User: The target is a zinc-finger-containing protein from Pseudomonadota, possibly a single domain of it, and the binder is a nanobody.

Target sequence: MPVPTACPYCEGPVALVNNREIYGREYGAWPYAYRCAPCDAMVGLHPATDLPLGTLANKQLRAARAVSKQLFHSVKDRFGFTRSQAYEWLALQMGIPKAECHFGWFDLERCAQAGAVCKEVRRG

Starting nanobody: EVQLVESGGGLVQAGGSLRLSCAASGSSVSSNVVGWYRQAPGKQRVVVASINPSGNTLYSNSVKGRFTISRDNAKNTVYLQMNSLKPEDTAVYYCWLLDDDGTSYWGQGTQVTVSS

Predicted starting complex, target first:
């Protein structure tokens, strides 16, 4: 993922911040985020790097990513997929390349699609 | 080389039954996730049913209660028993094997046509 230079919501500047500026104290071993404060848009970084974990996300998108990912992990755990198997399965269900199947990259539409396909299966 | 060969497709009236078979070679049905996808004309290939090495099964909501996946490890074969068939079950059915590295292998498909 490229380092963000402009907010996708307002086109304004994106700052690299310590997450204590967001939460009032540090969380995690690599406590940094890219943030657009007016939009409340943010994304964390891969540890020991300046590389973002995904695209910058406002509160709505972060919630959609979290909910759809929880549904996906439920399918993975209930069926006993490995991580690699679960992502191959999800990409197949969504009709997207496996290389694009990352919740940190999903927009609202892909989050909704991921949630829907996970709800359409059940353990036998 | 992993090969999957489906059989058992055909034309059947609504309410009828079919049993699909998938003979696997080059990999074991007992050690991998195996199952069935289907593709109706103009639509994406979607999961129907799968079974993992522990025997856990997964069904799409549209087929649960009507379809049963099973396997015979000695014959290295996966089955799909399809009961109470509906016209919306009309599709090409593909056998699918998913190894622990997340690589998919596919058969050529077998046509199932359910007439009203």
């Amino acid at each position: 993922m490229p380092v963000p230079t402009a907010c996708p919501y307002c086109e304004g500047p994106v700052a690299l911040v310590n997450n204590r500026e967001i939460y009032g104290r540090e969380y995690g071993a690599w406590p940094y985020a890219y943030r657009c404060a007016p939009c409340d848009a943010m994304v964390g970084l891969h540890p020991a790097t300046d590389l973002p974990l995904g695209t910058l996300a406002n509160k709505q998108l972060r919630a959609a990513r979290a909910v759809s990912k929880q549904l996906f992990h439920s399918v993975k755990d209930r069926f006993g997929f490995t991580r690699s198997q679960a992502y191959e399965w999800l990409a197949l269900q969504m009709g997207i390349p496996k290389a694009e199947c990352h919740f940190g990259w999903f927009d609202l539409e892909r989050c909704a699609q991921a949630g829907a396909v996970c709800k359409e299966v059940r353990r036998g | 080389e992993v090969q999957l060969v489906e059989s058992g497709g055909g034309l059947v009236q609504a309410g009828g039954s079919l049993r699909l078979s998938c003979a696997a070679s080059g990999s074991s049905v007992s050690s991998n996730v195996v199952g069935w996808y289907r593709q109706a004309p103009g639509k994406q290939r979607v999961v129907v049913a799968s079974i993992n090495p522990s025997g856990n099964t997964l069904y799409s909501n549209s087929v649960k209660g009507r379809f049963t996946i099973s396997r015979d490890n000695a014959k290295n074969t996966v089955y799909l028993q399809m009961n109470s068939l509906k016209p919306e079950d009309t599709a090409v059915y593909y056998c699918w094997l998913l190894d622990d590295d997340g690589t998919s292998y596919w058969g050529q498909g077998t046509q199932v046509t359910v007439s009203s």

Where do they meet?

Expert: The site covers a helical region of the target and its C-terminal strand. All structures and effects on binding here are a prediction model's presumably reasonable guesses, not measurements. Numbering runs sequentially along each chain, without an antibody scheme.

The binder's CDR2 lies against target F79 and, with framework N61, pairs with the target's tail, E120 to G124. CDR3 reaches target Q85, E88 and K98, while framework residues cover target L92 and Q93.

User: What happens with the binder swaps N52Q, N56S and D100K?

Expert: The variant is predicted to bind worse than the start, which remains the baseline, the best design so far. Binder N52 hydrogen-bonds to the backbone of target F79, N56 bonds to target R123, and D100 only grazes the surface. The variant cannot be placed reliably, and no single swap can be blamed.

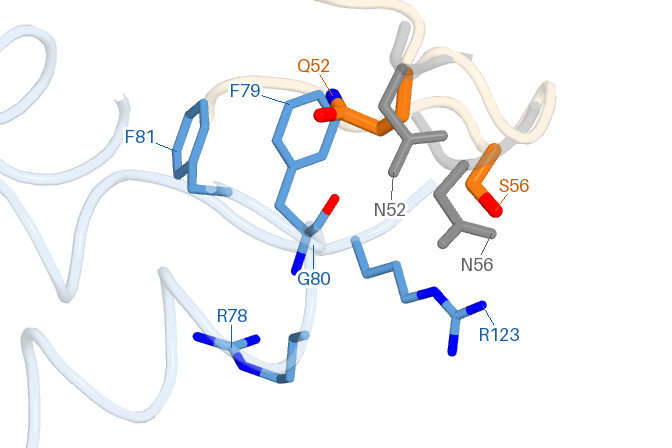
N52Q and N56S overlaid on the earlier pose near target F79 and R123, with old side chains gray, new ones orange and target residues blue. Throughout, dashed lines are the polar contacts of just the one model drawn; only those that persist from model to model count as bonds in the text.

User: What about Y59H with S104K?

Expert: This pair is predicted to be damaging. Binder Y59 pairs backbones with target R122 and rests against G124, while binder S104 hydrogen-bonds to target E88. Lysine might seem suited to that acid, but the model finds no dependable arrangement.

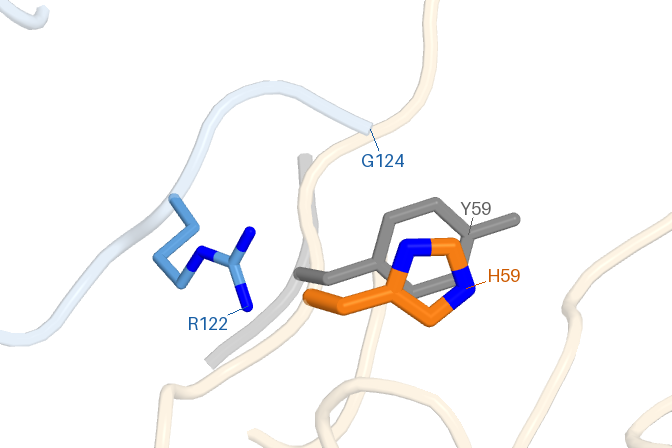
Y59H beside target R122 and G124.

User: And S104R alone?

Expert: It is less likely to bind, by the model. Serine's bond to target E88 gives way to an uncertain pose. Perhaps a long side chain does not fit here, even with a complementary charge.

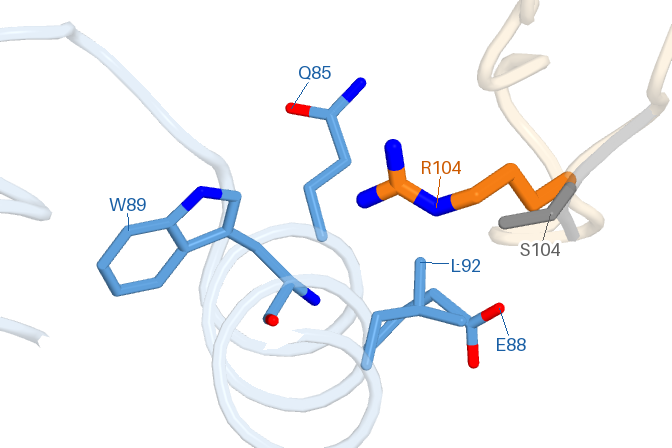
S104R overlaid on the earlier pose near target E88 and L92.

User: How does N56E fare?

Expert: It is predicted to bind better and becomes the baseline. In CDR2, the hydrogen bond to target R123 becomes a salt bridge, and binder L58 gains contact with target W89. Pairing opposite charges plausibly helps.

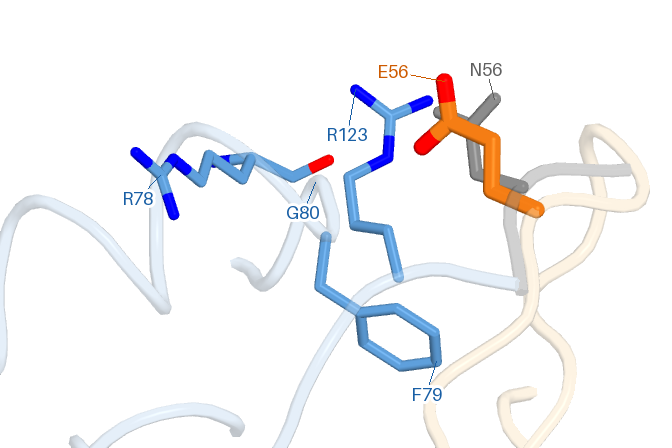
N56E near target F79 and R123.

User: What do D99T and D100S do?

Expert: Together they are predicted to be strongly advantageous, and both carry forward. Before and after, these CDR3 positions bond through their backbones, 99 to target Q85 and 100 to target T82, so the contacts do not explain the gain. Shedding negative charge from a loop near target E88 may help.

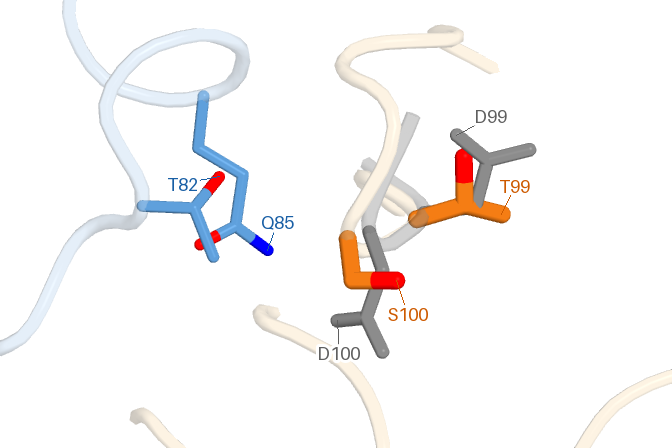
D99T and D100S beside target T82 and Q85.

User: How about N52Y, T99N and G102E?

Expert: Predicted binding is much worse. In the baseline, binder N52 bonds to the backbone of target F79, and the backbones of binder T99 and G102 bond to target Q85 and K98. With no trustworthy pose for the variant, the cause stays unresolved.

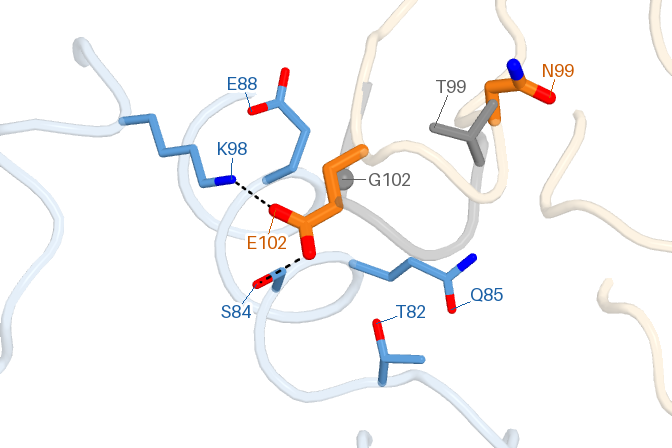
G102E and T99N near target Q85, E88 and K98.

User: And G102F with S104T?

Expert: The model makes this variant far less likely to bind. Binder G102 and S104 hold target K98 and E88 in the baseline, but their replacements leave the docking uncertain. Both add bulk, which may crowd CDR3.

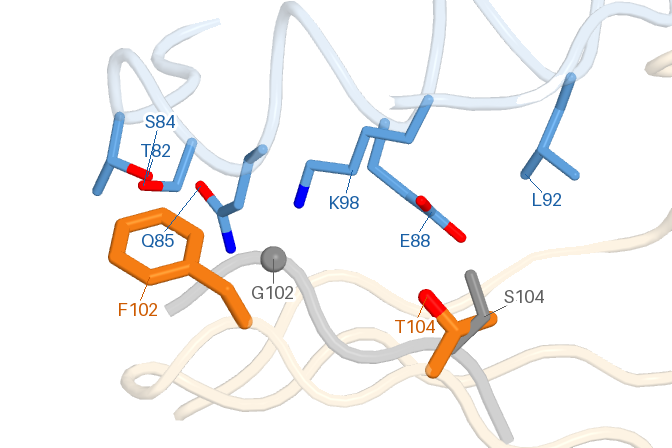
G102F and S104T overlaid on the earlier pose near target E88 and K98.

User: What comes of Y59R, T99L and G102T?

Expert: This round is predicted to be severely damaging. The original residues use their backbones to bond to target R122, Q85 and K98, respectively, and no convincing complex emerges after the swaps. New side chains could disturb such bonds by changing the backbone's preferred shape.

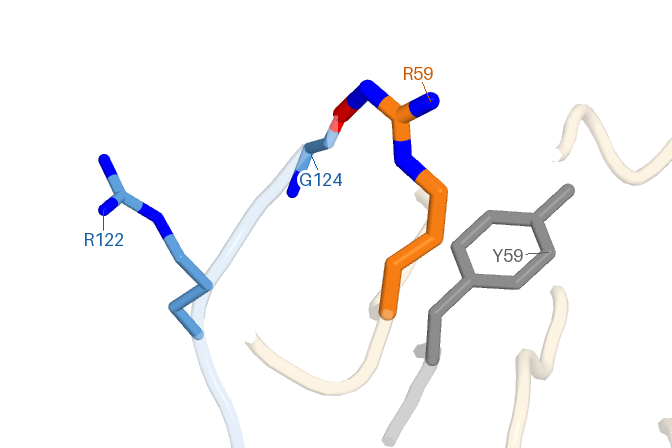
Y59R beside target R122 and G124.

User: What does S54A do?

Expert: It is predicted to be tolerated, with essentially no change, so the baseline keeps serine. Neither residue at this CDR2 position makes lasting contact with the target.

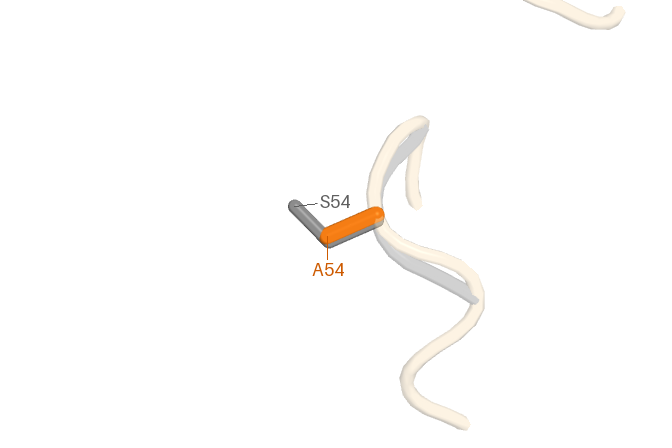
S54A, with no target residue close enough to draw.

User: What about T57I, D101E and S104T?

Expert: They are predicted to bind much worse. Binder I57 keeps the backbone pairing with target G124 but trades threonine's additional hydrogen bond for packing. Binder E101, like D101, only skims the target, and T104 keeps the bond to target E88 while pressing against it. These modest changes do not clearly explain so large a drop.

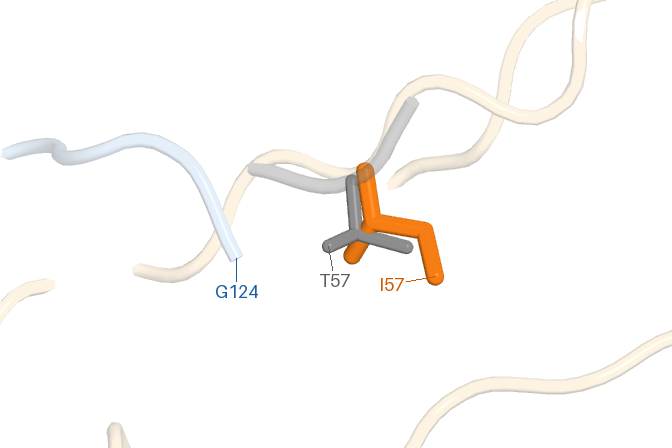
T57I beside target G124.

User: And T57K with L58I?

Expert: Binding is less likely, by the model. Binder K57 loses threonine's side-chain bond to target G124. Binder I58 still touches target F79 but no longer V121, although binder N61 gains packing against target R122. Either loss could matter.

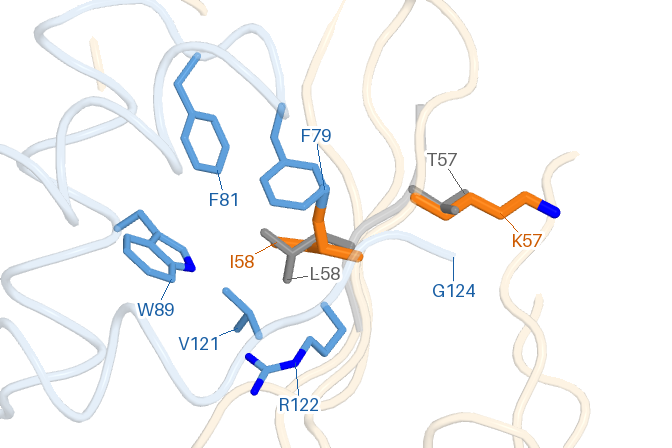
L58I and T57K near target F79, V121 and G124.

User: How do N52D and T57R fare?

Expert: The pair is predicted to be very damaging. Binder D52 only brushes target F79 and G80, losing asparagine's hydrogen bond. Binder R57 keeps just the backbone pairing with target G124.

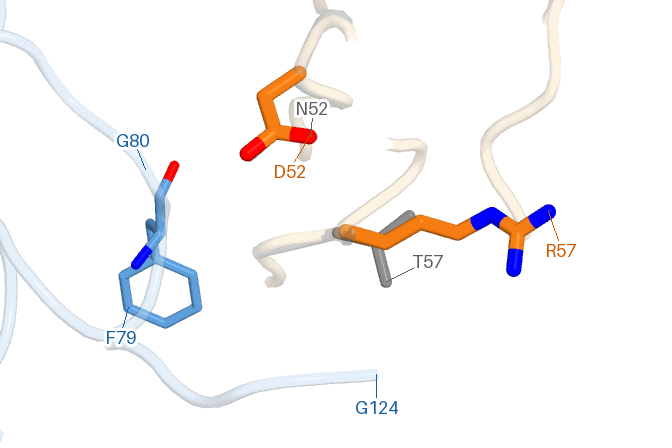
T57R and N52D near target F79, G80 and G124.

User: What happens with G102N?

Expert: This single swap is predicted to bind far worse. Glycine's backbone bonds to target K98, whereas asparagine leaves the binder without a settled placement. Every replacement tried here belongs to a losing variant, suggesting that the loop needs glycine's small size or unusual backbone freedom.

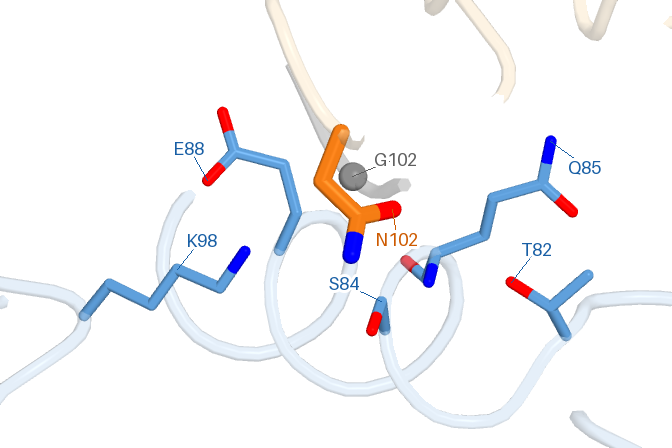
G102N overlaid on the earlier pose near target E88 and K98.

User: And L58F?

Expert: It is much less likely to bind, according to the model. Phenylalanine keeps contact with target F79 but loses V121. Binder E56 also loses its salt bridge to target R123, and binder T57 its bonds to target G124. The ring may push CDR2 off the target's tail; since isoleucine also loses V121, shape seems to matter beyond hydrophobicity.

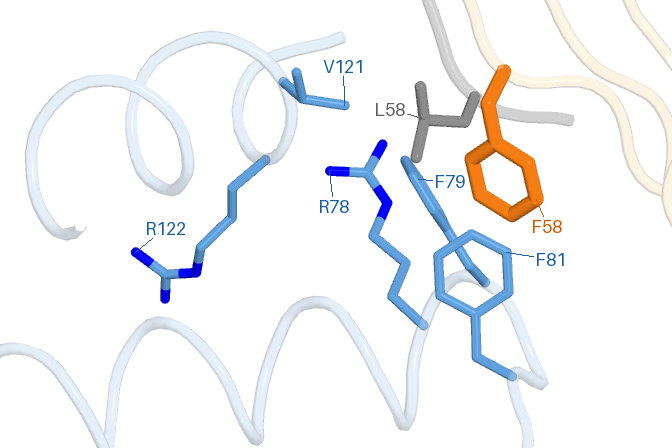
L58F among target F79, F81 and V121.

User: What about T57S with Y59F?

Expert: These are predicted to be tolerated, about level with the baseline, which stays. The backbone pairings with target G124 and R122 persist, and binder F59 rests on G124 as tyrosine does. Threonine's extra bond disappears, as does a like-charge approach between binder K64 and target R122. The tyrosine hydroxyl looks dispensable.

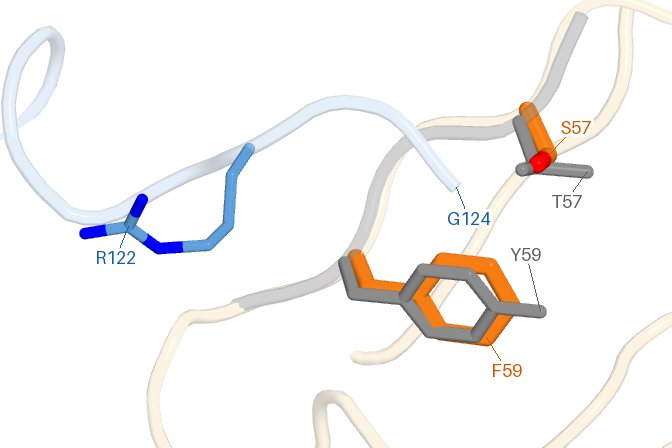
Y59F and T57S beside target R122 and G124.

User: And T57S with L98E?

Expert: That combination is predicted to be highly damaging. Binder L98 lies against target Q85 and E88 in the baseline, and the variant has no reliable pose. Since T57S is tolerated alongside Y59F, suspicion falls on L98E, which would put an acid beside target E88.

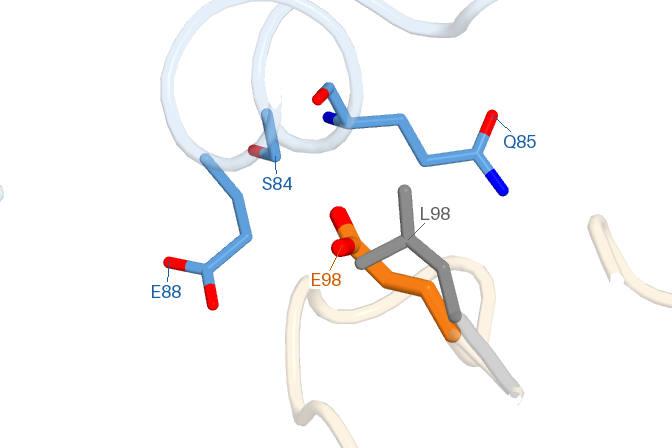
L98E overlaid on the earlier pose near target Q85 and E88.

User: What does N52D do alone?

Expert: It is predicted to bind much worse, even without T57R. The bond to the backbone of target F79 again fades to a glancing contact. Asparagine's amide can donate a hydrogen bond to a backbone carbonyl and charged aspartate cannot, which probably explains the loss.

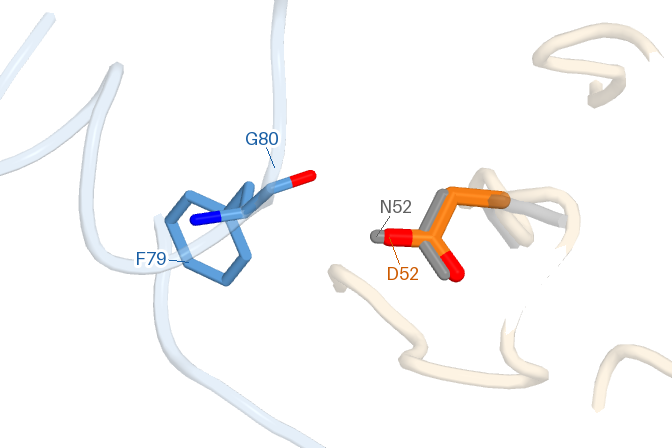
N52D beside target F79 and G80.

User: How does L98Y fare?

Expert: By the model, it makes binding far less likely. Leucine fits against target Q85 and E88 and bonds to Q85 through its backbone, while tyrosine yields no clear binding mode. Taken with L98E, this suggests a spot suited to a moderately sized nonpolar side chain.

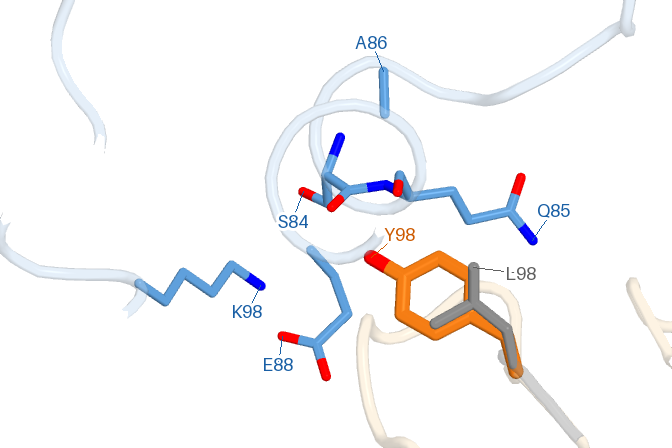
L98Y overlaid on the earlier pose near target Q85, E88 and K98.

User: What about E56N, T57N and S100T?

Expert: This round is predicted to be advantageous and becomes the baseline. Binder N56 gives up the salt bridge to target R123 and settles against F79. Binder N57 loses the bonds to target G124, while T100 keeps the backbone bond to target T82. Elsewhere, binder N52 gains a bond to the backbone of target G80, L58 gains contact with target F81, and K64 loses its like-charge approach to target R122. A closer fit around target F79 to F81 may outweigh the losses, though no swap can take the credit alone.

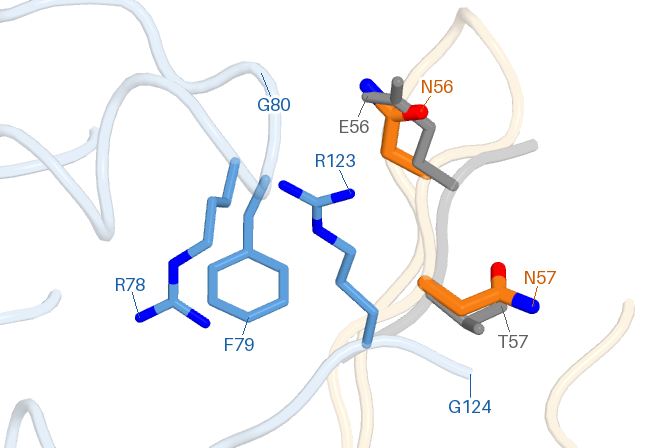
E56N and T57N near target F79, R123 and G124.

User: Which design comes out best overall?

Expert: It is this one: EVQLVESGGGLVQAGGSLRLSCAASGSSVSSNVVGWYRQAPGKQRVVVASINPSGNNLYSNSVKGRFTISRDNAKNTVYLQMNSLKPEDTAVYYCWLLTTDGTSYWGQGTQVTVSS

It carries T57N, D99T and D100T, with position 56 back to asparagine. It is predicted to bind far better than the start, with a confidently modelled interface.

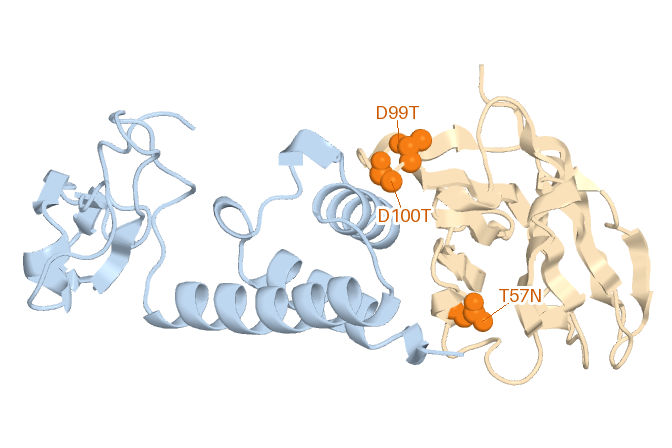
The final complex, with the target pale blue, the binder pale orange and side chains that differ from the start as orange spheres.

User: What does this target want from a binder?

Expert: In CDR2, the predictions favor asparagine at 52, bonding to the backbone of target F79 and G80, and leucine at 58, against target F79, F81, W89 and V121. Position 59 pairs backbones with target R122 and accepts tyrosine or phenylalanine. Glutamate at 56 helps in one setting, but its salt bridge is not essential.

In CDR3, they favor leucine at 98, small neutral polar residues at 99 and 100 in place of the aspartate pair, glycine at 102, and serine at 104 facing target E88. Binder Y37, Q44, V47, W96 and W106 cover target L92 and Q93, and N61 holds the target's tail, though no swap tests these.

The predictions argue against aspartate at 52, aromatic rings at 58 or 98, replacing G102, and long cationic side chains at 104, even with a target acid nearby.